The target is a C-type lysozyme inhibitor domain-containing protein from Alphaproteobacteria.

Target sequence: MAPLALSACASTQTVLSRPATEVYRTDLSVNKVAFCLANKNNVAVLDQDDGAKIVLLKNGYRAVSKAFTIYPDGRGSRVEVRDGFKTLGGIWKQCVLPARGA

Starting antibody Fv, with the heavy chain (HC) and light chain (LC) each numbered sequentially: VH: QVQLVQSGAEVKKPGASVKVSCKASGYTFTNYNIHWVRQAPGQGLEWVGWIEPLFGIRFYAQKFRGRVTMTRDTSISTAYMELSRLRSDDTAVYYCARESDDGYEDALAYWGRGTLVTVSS VL: QAVLTQPPSVSGAPGQRVTISCTGSSSNNLGGNYVHWYQQLPGTAPKLLIYGNNKRASGVPDRFSGSKSGTSASLAITGLQAEDEADYYCQSDDDGFTSAVFGGGTQLTVL

The two are predicted to dock like this:
């Protein structure tokens, strides 16, 4: 097993260092967005400074396929999405829609 | 050579808080997670949580959520664990440990010598 | 919450071989997770012995070895020496590779 090669390409730090590929705004709270993402994908919610939350979708080799950083934005949230690698989708858009543009 | 130097022993009363420090040297501090592991007298190892120091990302064992806060100061390569609302069963040696160099993130290759926290009335 | 089960104690005479088991539970059966092993000498911090199921940490003698098969992992110590008398812990991931869990520990006595 070569965890270094997978870690270098799609580690948490590597993916979070990339520019966001999509940004969403919602009137759902940070906790509600984070819980929705974590529950639908059976993953944990991670804490960050300033009240932000992070949700990581990982494959079976622990490589990050998508990362979500959920920031407070008034009473709602701003969600930055970062891709570790291209995926066919995922069960996440319903957690950040329908508040697009709010 | 990687070293983790921890703060000295603490004696606390129930209800107080304690903050243990873990100063790292011999490597780039922000590249590796720091885990906290405790061991009550005569007992086994109990994982408390980790902090990722580049982005300040944290994850805590469920038992400690709401009472533990892990922080770091990257300017002095130091990680901290603060445990609040202390109880007598929080009496333990608290270790900081760094993940391995080999990409096994949960393998704890380097350990501090531990900080005894005693909670007594 | 996952539980890793180890025997509370094992013993052996100098020169003998002993094994220490680490068995997962229904919530963490060790199937996809790496297992790591630690030695804790009295009064000291734990020391990583084995990581990634079977890789020896730096400075660990080759008489220590690890293996994993299905839902169980094992630490083997051959040529048992008096200084091997210590507590031994297995450790693995829990819940989506985010947390860690330790076994309850095994006290090795050298007779």
């Amino acid at each position: 097993m070569a965890p270094l090669a997978l870690s270098a390409c799609a580690s948490t730090q590597t993916v979070l260092s990339r520019p966001a590929t999509e940004v969403y705004r919602t009137d759902l709270s940070v906790n509600k967005v984070a819980f929705c993402l974590a529950n639908k994908n059976n993953v944990a919610v991670l804490d960050q400074d300033d009240g932000a939350k992070i949700v990581l979708l990982k494959n079976g080799y622990r490589a990050v396929s998508k990362a979500f950083t959920i920031y407070p934005d008034g009473r709602g949230s701003r969600v930055e999405v970062r891709d570790g690698f291209k995926t066919l989708g995922g069960i996440w858009k319903q957690c950040v829609l329908p508040a697009r543009g709010a | 050579q990687v070293q983790l130097v921890q703060s000295g022993a603490e004696v606390k009363k129930p209800g107080a808080s304690v903050k243990v420090s873990c100063k790292a040297s011999g490597y780039t501090f922000t590249n590796y997670n720091i885990h906290w592991v405790r061991q009550a007298p005569g007992q086994g190892l109990e994982w408390v949580g980790w902090i990722e120091p580049l982005f300040g990302i944290r994850f805590y064992a469920q038992k400690f959520r709401g009472r533990v806060t892990m922080t770091r100061d990257t300017s002095i390569s130091t990680a901290y664990m603060e445990l609040s609302r202390l109880r007598s069963d929080d009496t333990a040696v608290y270790y900081c440990a760094r993940e391995s160099d080999d990409g096994y993130e949960d393998a704890l290759a380097y350990w501090g010598r531990g900080t005894l926290v005693t909670v007594s009335s | 919450q996952a539980v890793l089960t180890q025997p509370p104690s094992v013993s052996g005479a100098p020169g003998q071989r002993v094994t220490i088991s680490c068995t997962g539970s229904s919530s963490n059966n060790l199937g996809g997770n790496y297992v790591h092993w630690y030695q804790q000498l009295p009064g000291t911090a734990p020391k990583l012995l084995i990581y990634g199921n079977n890789k020896r940490a730096s400075g660990v003698p080759d008489r220590f070895s690890g293996s994993k098969s299905g839902t169980s992992a094992s630490l083997a110590i051959t040529g048992l020496q008096a200084e091997d008398e210590a507590d031994y812990y297995c450790q693995s991931d829990d819940d989506g590779f985010t947390s860690a869990v330790f076994g309850g520990g095994t006290q090795l006595t050298v007779l």

Every structure and every statement about binding here comes from a prediction, not a measurement.

The first candidate makes the replacement HC F55Y in CDR-H2. The original phenylalanine rests against Q13 and L16 on a target helix, while its backbone forms a hydrogen bond to target Q48. The change is expected to reduce affinity sharply. With tyrosine here, the antibody can no longer be placed on the target with confidence. The only addition is a hydroxyl, so the site may lack room or a partner for a polar group at the ring's tip. The starting design remains the running best.

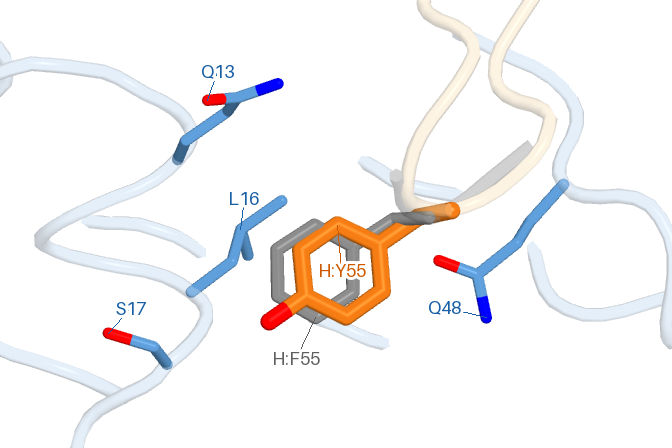
HC F55Y beside target Q13, L16, S17 and Q48, with the old side chain in gray, the new one in orange and target residues in blue. Only one of the repeated predictions is pictured each time, with dashes for its possible hydrogen bonds; the text goes by what most predictions agree on, which may be fewer bonds.

In CDR-H3, HC Y104D replaces a tyrosine that has no consistent contact with the target. Predicted affinity stays about level. The aspartate only grazes target R62, probably too loosely for the opposite charges to matter, and it is not kept.

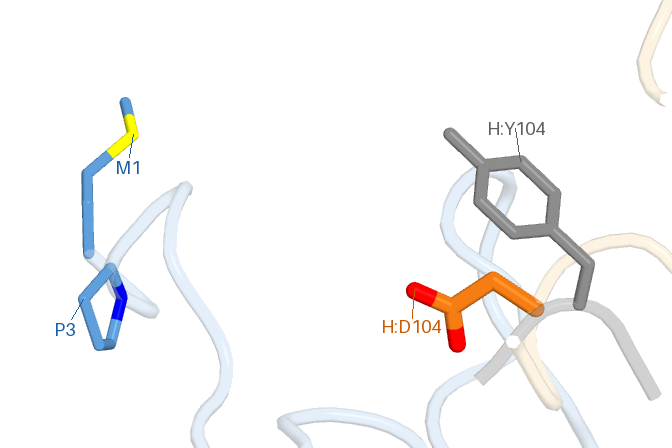
HC Y104D, shown with target M1 and P3.

HC N31S shortens a CDR-H1 asparagine that just brushes target Q13. This is expected to make little difference. Serine makes the same faint contact, which suggests that the position lies at the fringe of the interface. The asparagine stays.

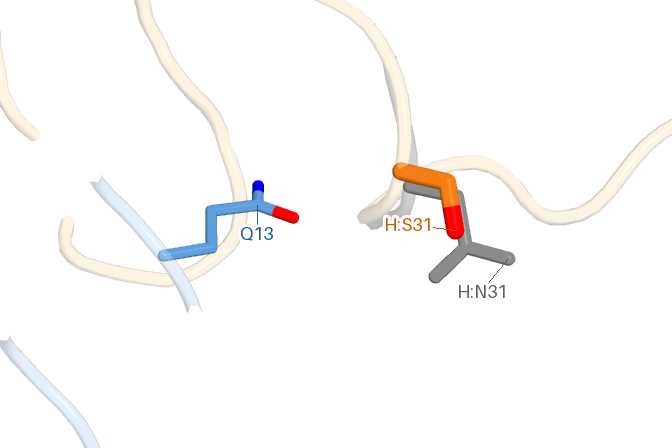
HC N31S near target Q13.

Back in CDR-H2, HC G56K puts a long, positive side chain where glycine skims target D47, Q48 and D49. It is expected neither to help nor to hurt. The lysine lies against target D49 and forms a salt bridge with it, and HC R58 gains a hydrogen bond to the backbone of target Q48. However, the framework residue HC R72 loses its own salt bridge to D49. One charge pair seems simply to displace another, and the running best keeps its glycine.

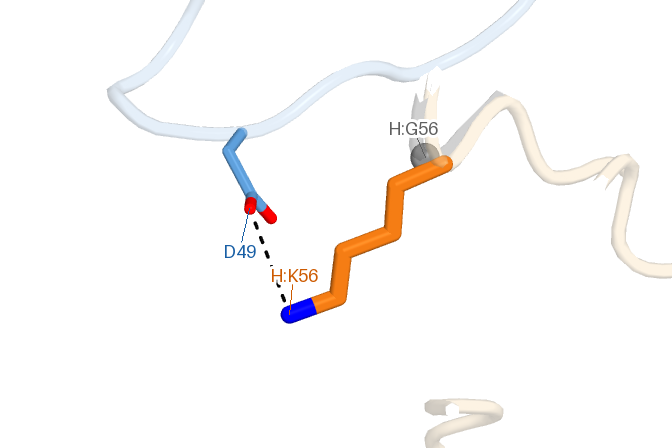
HC G56K alongside target D49.

HC N31D swaps the asparagine at the edge of target Q13 for its acidic counterpart. No real shift in affinity is predicted. Aspartate touches Q13 just as lightly, so the added charge apparently finds nothing useful to do, and the candidate is set aside.

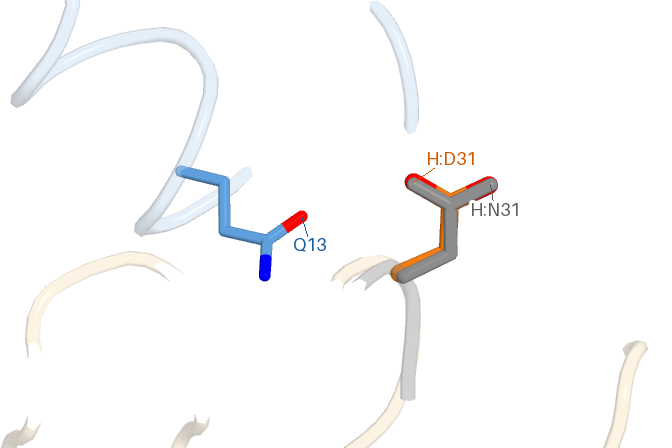
HC N31D, shown with target Q13.

HC D106Q removes the charge from a CDR-H3 aspartate that forms a salt bridge with R62, in a target loop. Affinity is expected to hold steady. The bridge disappears, and glutamine makes no lasting contact in its place. That pair may contribute little, as is common when water competes for both charges. With nothing gained, HC D106 is retained.

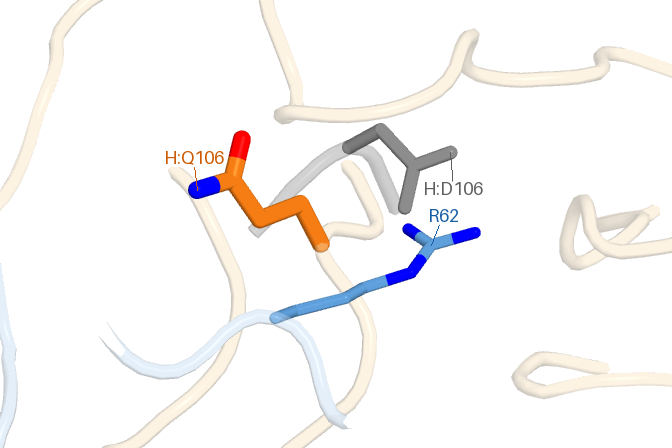
HC D106Q and target R62.

The candidate HC I57S trades a CDR-H2 isoleucine, nestled against L46 and I54 on the target's strands, for a small polar residue. This is expected to hurt badly. No reliable binding arrangement emerges for the serine version. Serine probably cannot cover those two hydrophobic side chains as isoleucine does, so the replacement is dropped.

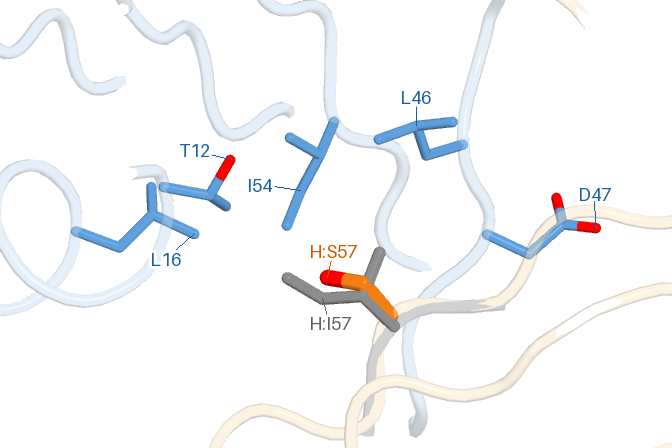
HC I57S laid onto the earlier design's pose, with target T12, L16, L46, D47 and I54.

Two positions along, HC F59W enlarges an aromatic ring that sits against target A44 and L46. A large loss of affinity is predicted. The modelled complex becomes too uncertain to show new contacts, but a plausible reading is that tryptophan's double ring is too bulky for a space that suits phenylalanine. HC F59 stays.

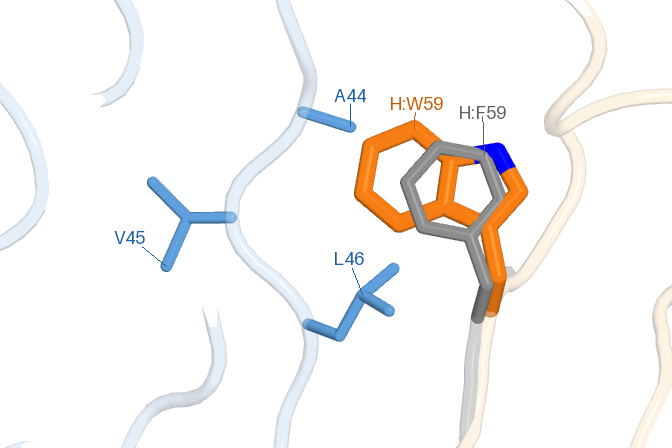
HC F59W next to target A44, V45 and L46.

HC N31T places a branched side chain where asparagine makes its glancing contact with target Q13. The expected effect is neutral. Threonine also does no more than brush Q13, and it is not adopted. With serine, aspartate and threonine all behaving like asparagine, this position looks indifferent to which small polar residue it holds.

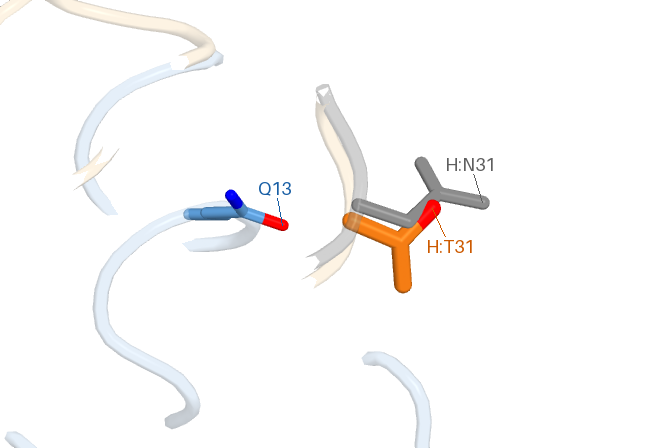
HC N31T beside target Q13.

With HC F55L, the ring that lies against target Q13 and L16 gives way to a smaller, aliphatic side chain. The replacement is expected to reduce affinity severely. The antibody's position on the target becomes uncertain, and the candidate is discarded. Hydrophobicity alone appears insufficient here, perhaps because leucine lacks the reach and flat face of the ring.

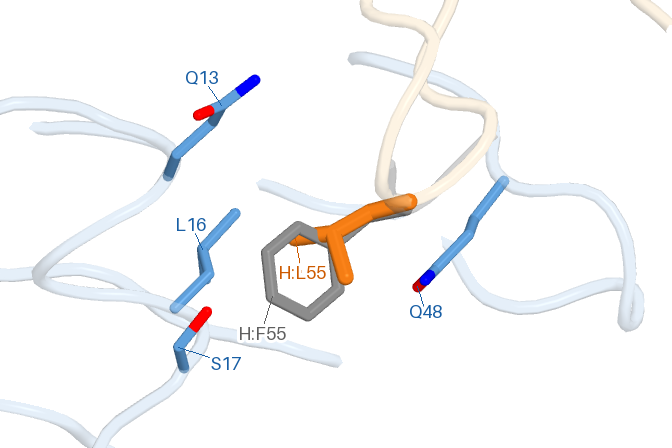
HC F55L with target Q13, L16, S17 and Q48.

HC F55W puts a larger aromatic group at that same contact with target Q13 and L16. This, too, is expected to hurt a great deal, and it yields no trustworthy model of the complex. Taken together, tyrosine, leucine and tryptophan suggest a site closely matched to phenylalanine in size, shape and polarity. The starting design is still the running best.

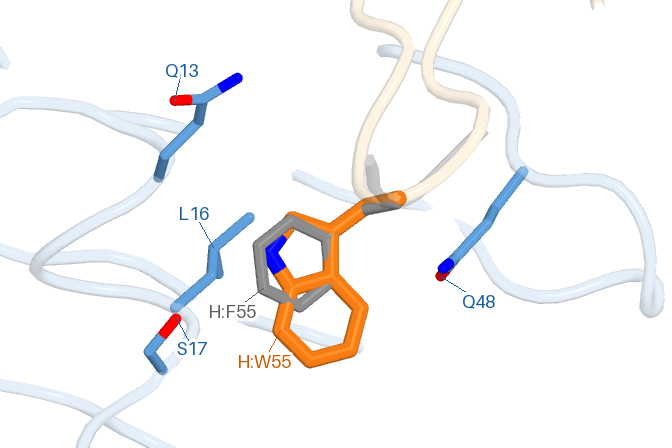
HC F55W among target Q13, L16, S17 and Q48.

HC R58F replaces a CDR-H2 arginine that makes a salt bridge with target D49 and a backbone-to-backbone hydrogen bond with target D47. The swap is expected to enhance affinity. Phenylalanine gives up the salt bridge but preserves the backbone bond and lies against both D47 and D49. Its neighbors adjust as well: HC G56 gains a backbone-to-backbone hydrogen bond with target D49, and HC I57 now meets target Q48, while HC F55 loses its backbone bond to Q48.

Arginine might seem the natural partner for two aspartates, but the ring may let the loop settle more snugly along the target strand. Target D49 also still has HC R72 as a charged partner. This candidate becomes the running best.

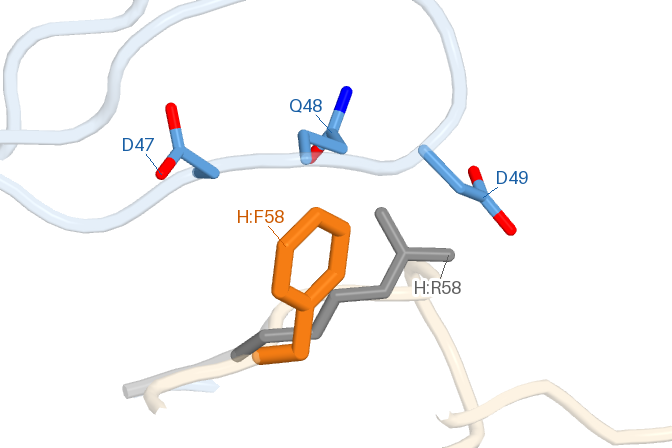
HC R58F alongside target D47, Q48 and D49.

On that background, HC A107L enlarges a CDR-H3 alanine that makes no persistent contact with the target. The change is expected to help. Leucine makes no such contact either, so the contacts do not explain the gain. It could be steadying the loop from within the antibody, though that is a guess. The running best now carries HC R58F/A107L.

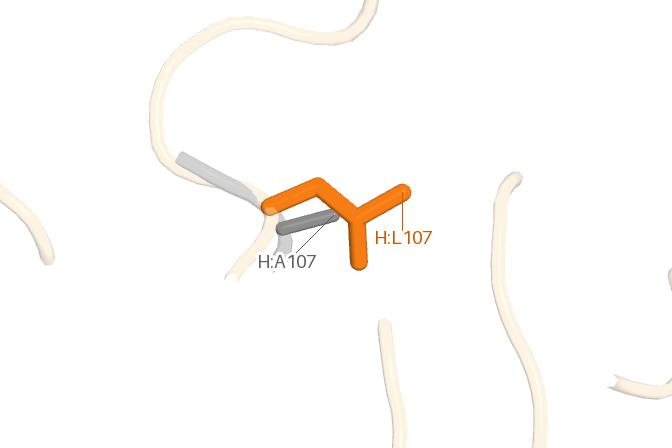
HC A107L, with no target residue close enough to draw.

In CDR-L3, LC G96K adds a side chain where glycine has no regular contact with the target. Predicted affinity rises. The lysine reaches N42 and V43 in a target loop and rests against them. No salt bridge appears, so the benefit may owe more to the surface its long side chain covers than to its charge. LC G96K joins the running best.

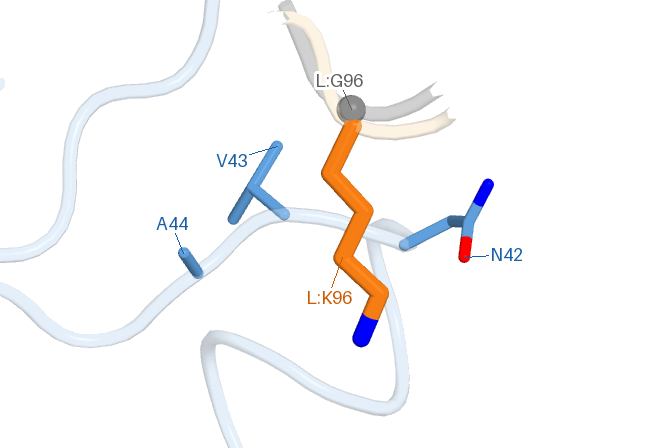
LC G96K near target N42, V43 and A44.

Nearby, LC T98V exchanges a hydroxyl for a methyl group on a threonine that leans against target A44. Affinity is expected to be essentially unchanged. Valine has nearly the same shape and makes the same contact, which suggests that the hydroxyl matters little here. The threonine is kept.

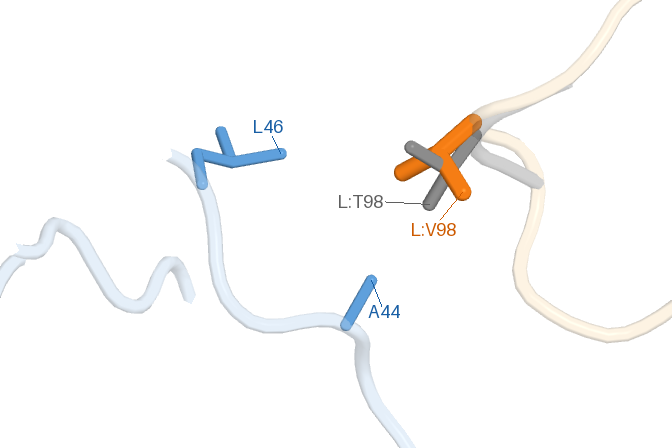
LC T98V with target A44 and L46.

The best design overall combines HC R58F/A107L with LC G96K. Together, these replacements are expected to enhance affinity greatly over the start, and the interface is predicted with confidence.

Final sequence: VH: QVQLVQSGAEVKKPGASVKVSCKASGYTFTNYNIHWVRQAPGQGLEWVGWIEPLFGIFFYAQKFRGRVTMTRDTSISTAYMELSRLRSDDTAVYYCARESDDGYEDLLAYWGRGTLVTVSS VL: QAVLTQPPSVSGAPGQRVTISCTGSSSNNLGGNYVHWYQQLPGTAPKLLIYGNNKRASGVPDRFSGSKSGTSASLAITGLQAEDEADYYCQSDDDKFTSAVFGGGTQLTVL

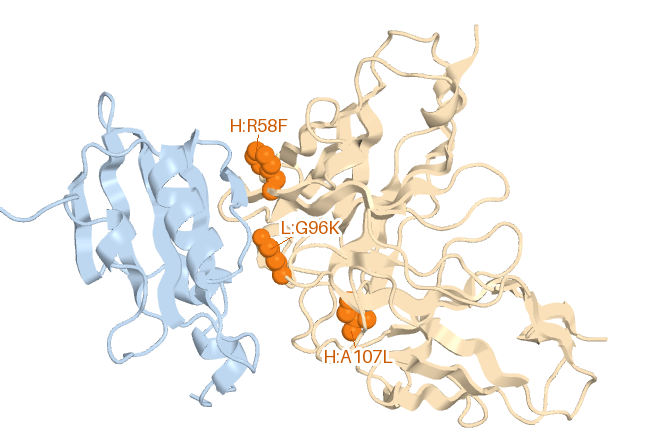
The whole final complex, with the target in pale blue, the binder in pale orange and the side chains that differ from the start as orange spheres.

For this target, the predictions favor a closely fitted, hydrophobic CDR-H2. That means phenylalanine at HC 55 against target Q13, L16 and S17, isoleucine at HC 57 over target L46, Q48 and I54, and phenylalanine at HC 59 against target A44 and L46. At HC 58 they prefer phenylalanine to arginine, with the loop's backbone hydrogen-bonded to target D47 and D49. Beyond this core, they favor a lysine at LC 96 that reaches target N42 and V43, and a leucine at HC 107 whose role is unclear.

Individual salt bridges appear more negotiable. In the final model, HC E105 pairs with target K58 and R62, while the starting bridges from HC D106 and LC D93 to R62 are absent, a shift that cannot be assigned to any single replacement. The alternatives tried at HC 31, 56, 104 and 106 and at LC 98 leave predicted affinity about where it was. What the predictions warn against is disturbing the core's fit by making HC 57 small and polar, enlarging HC 59 to tryptophan, or exchanging HC F55 even for a close chemical relative.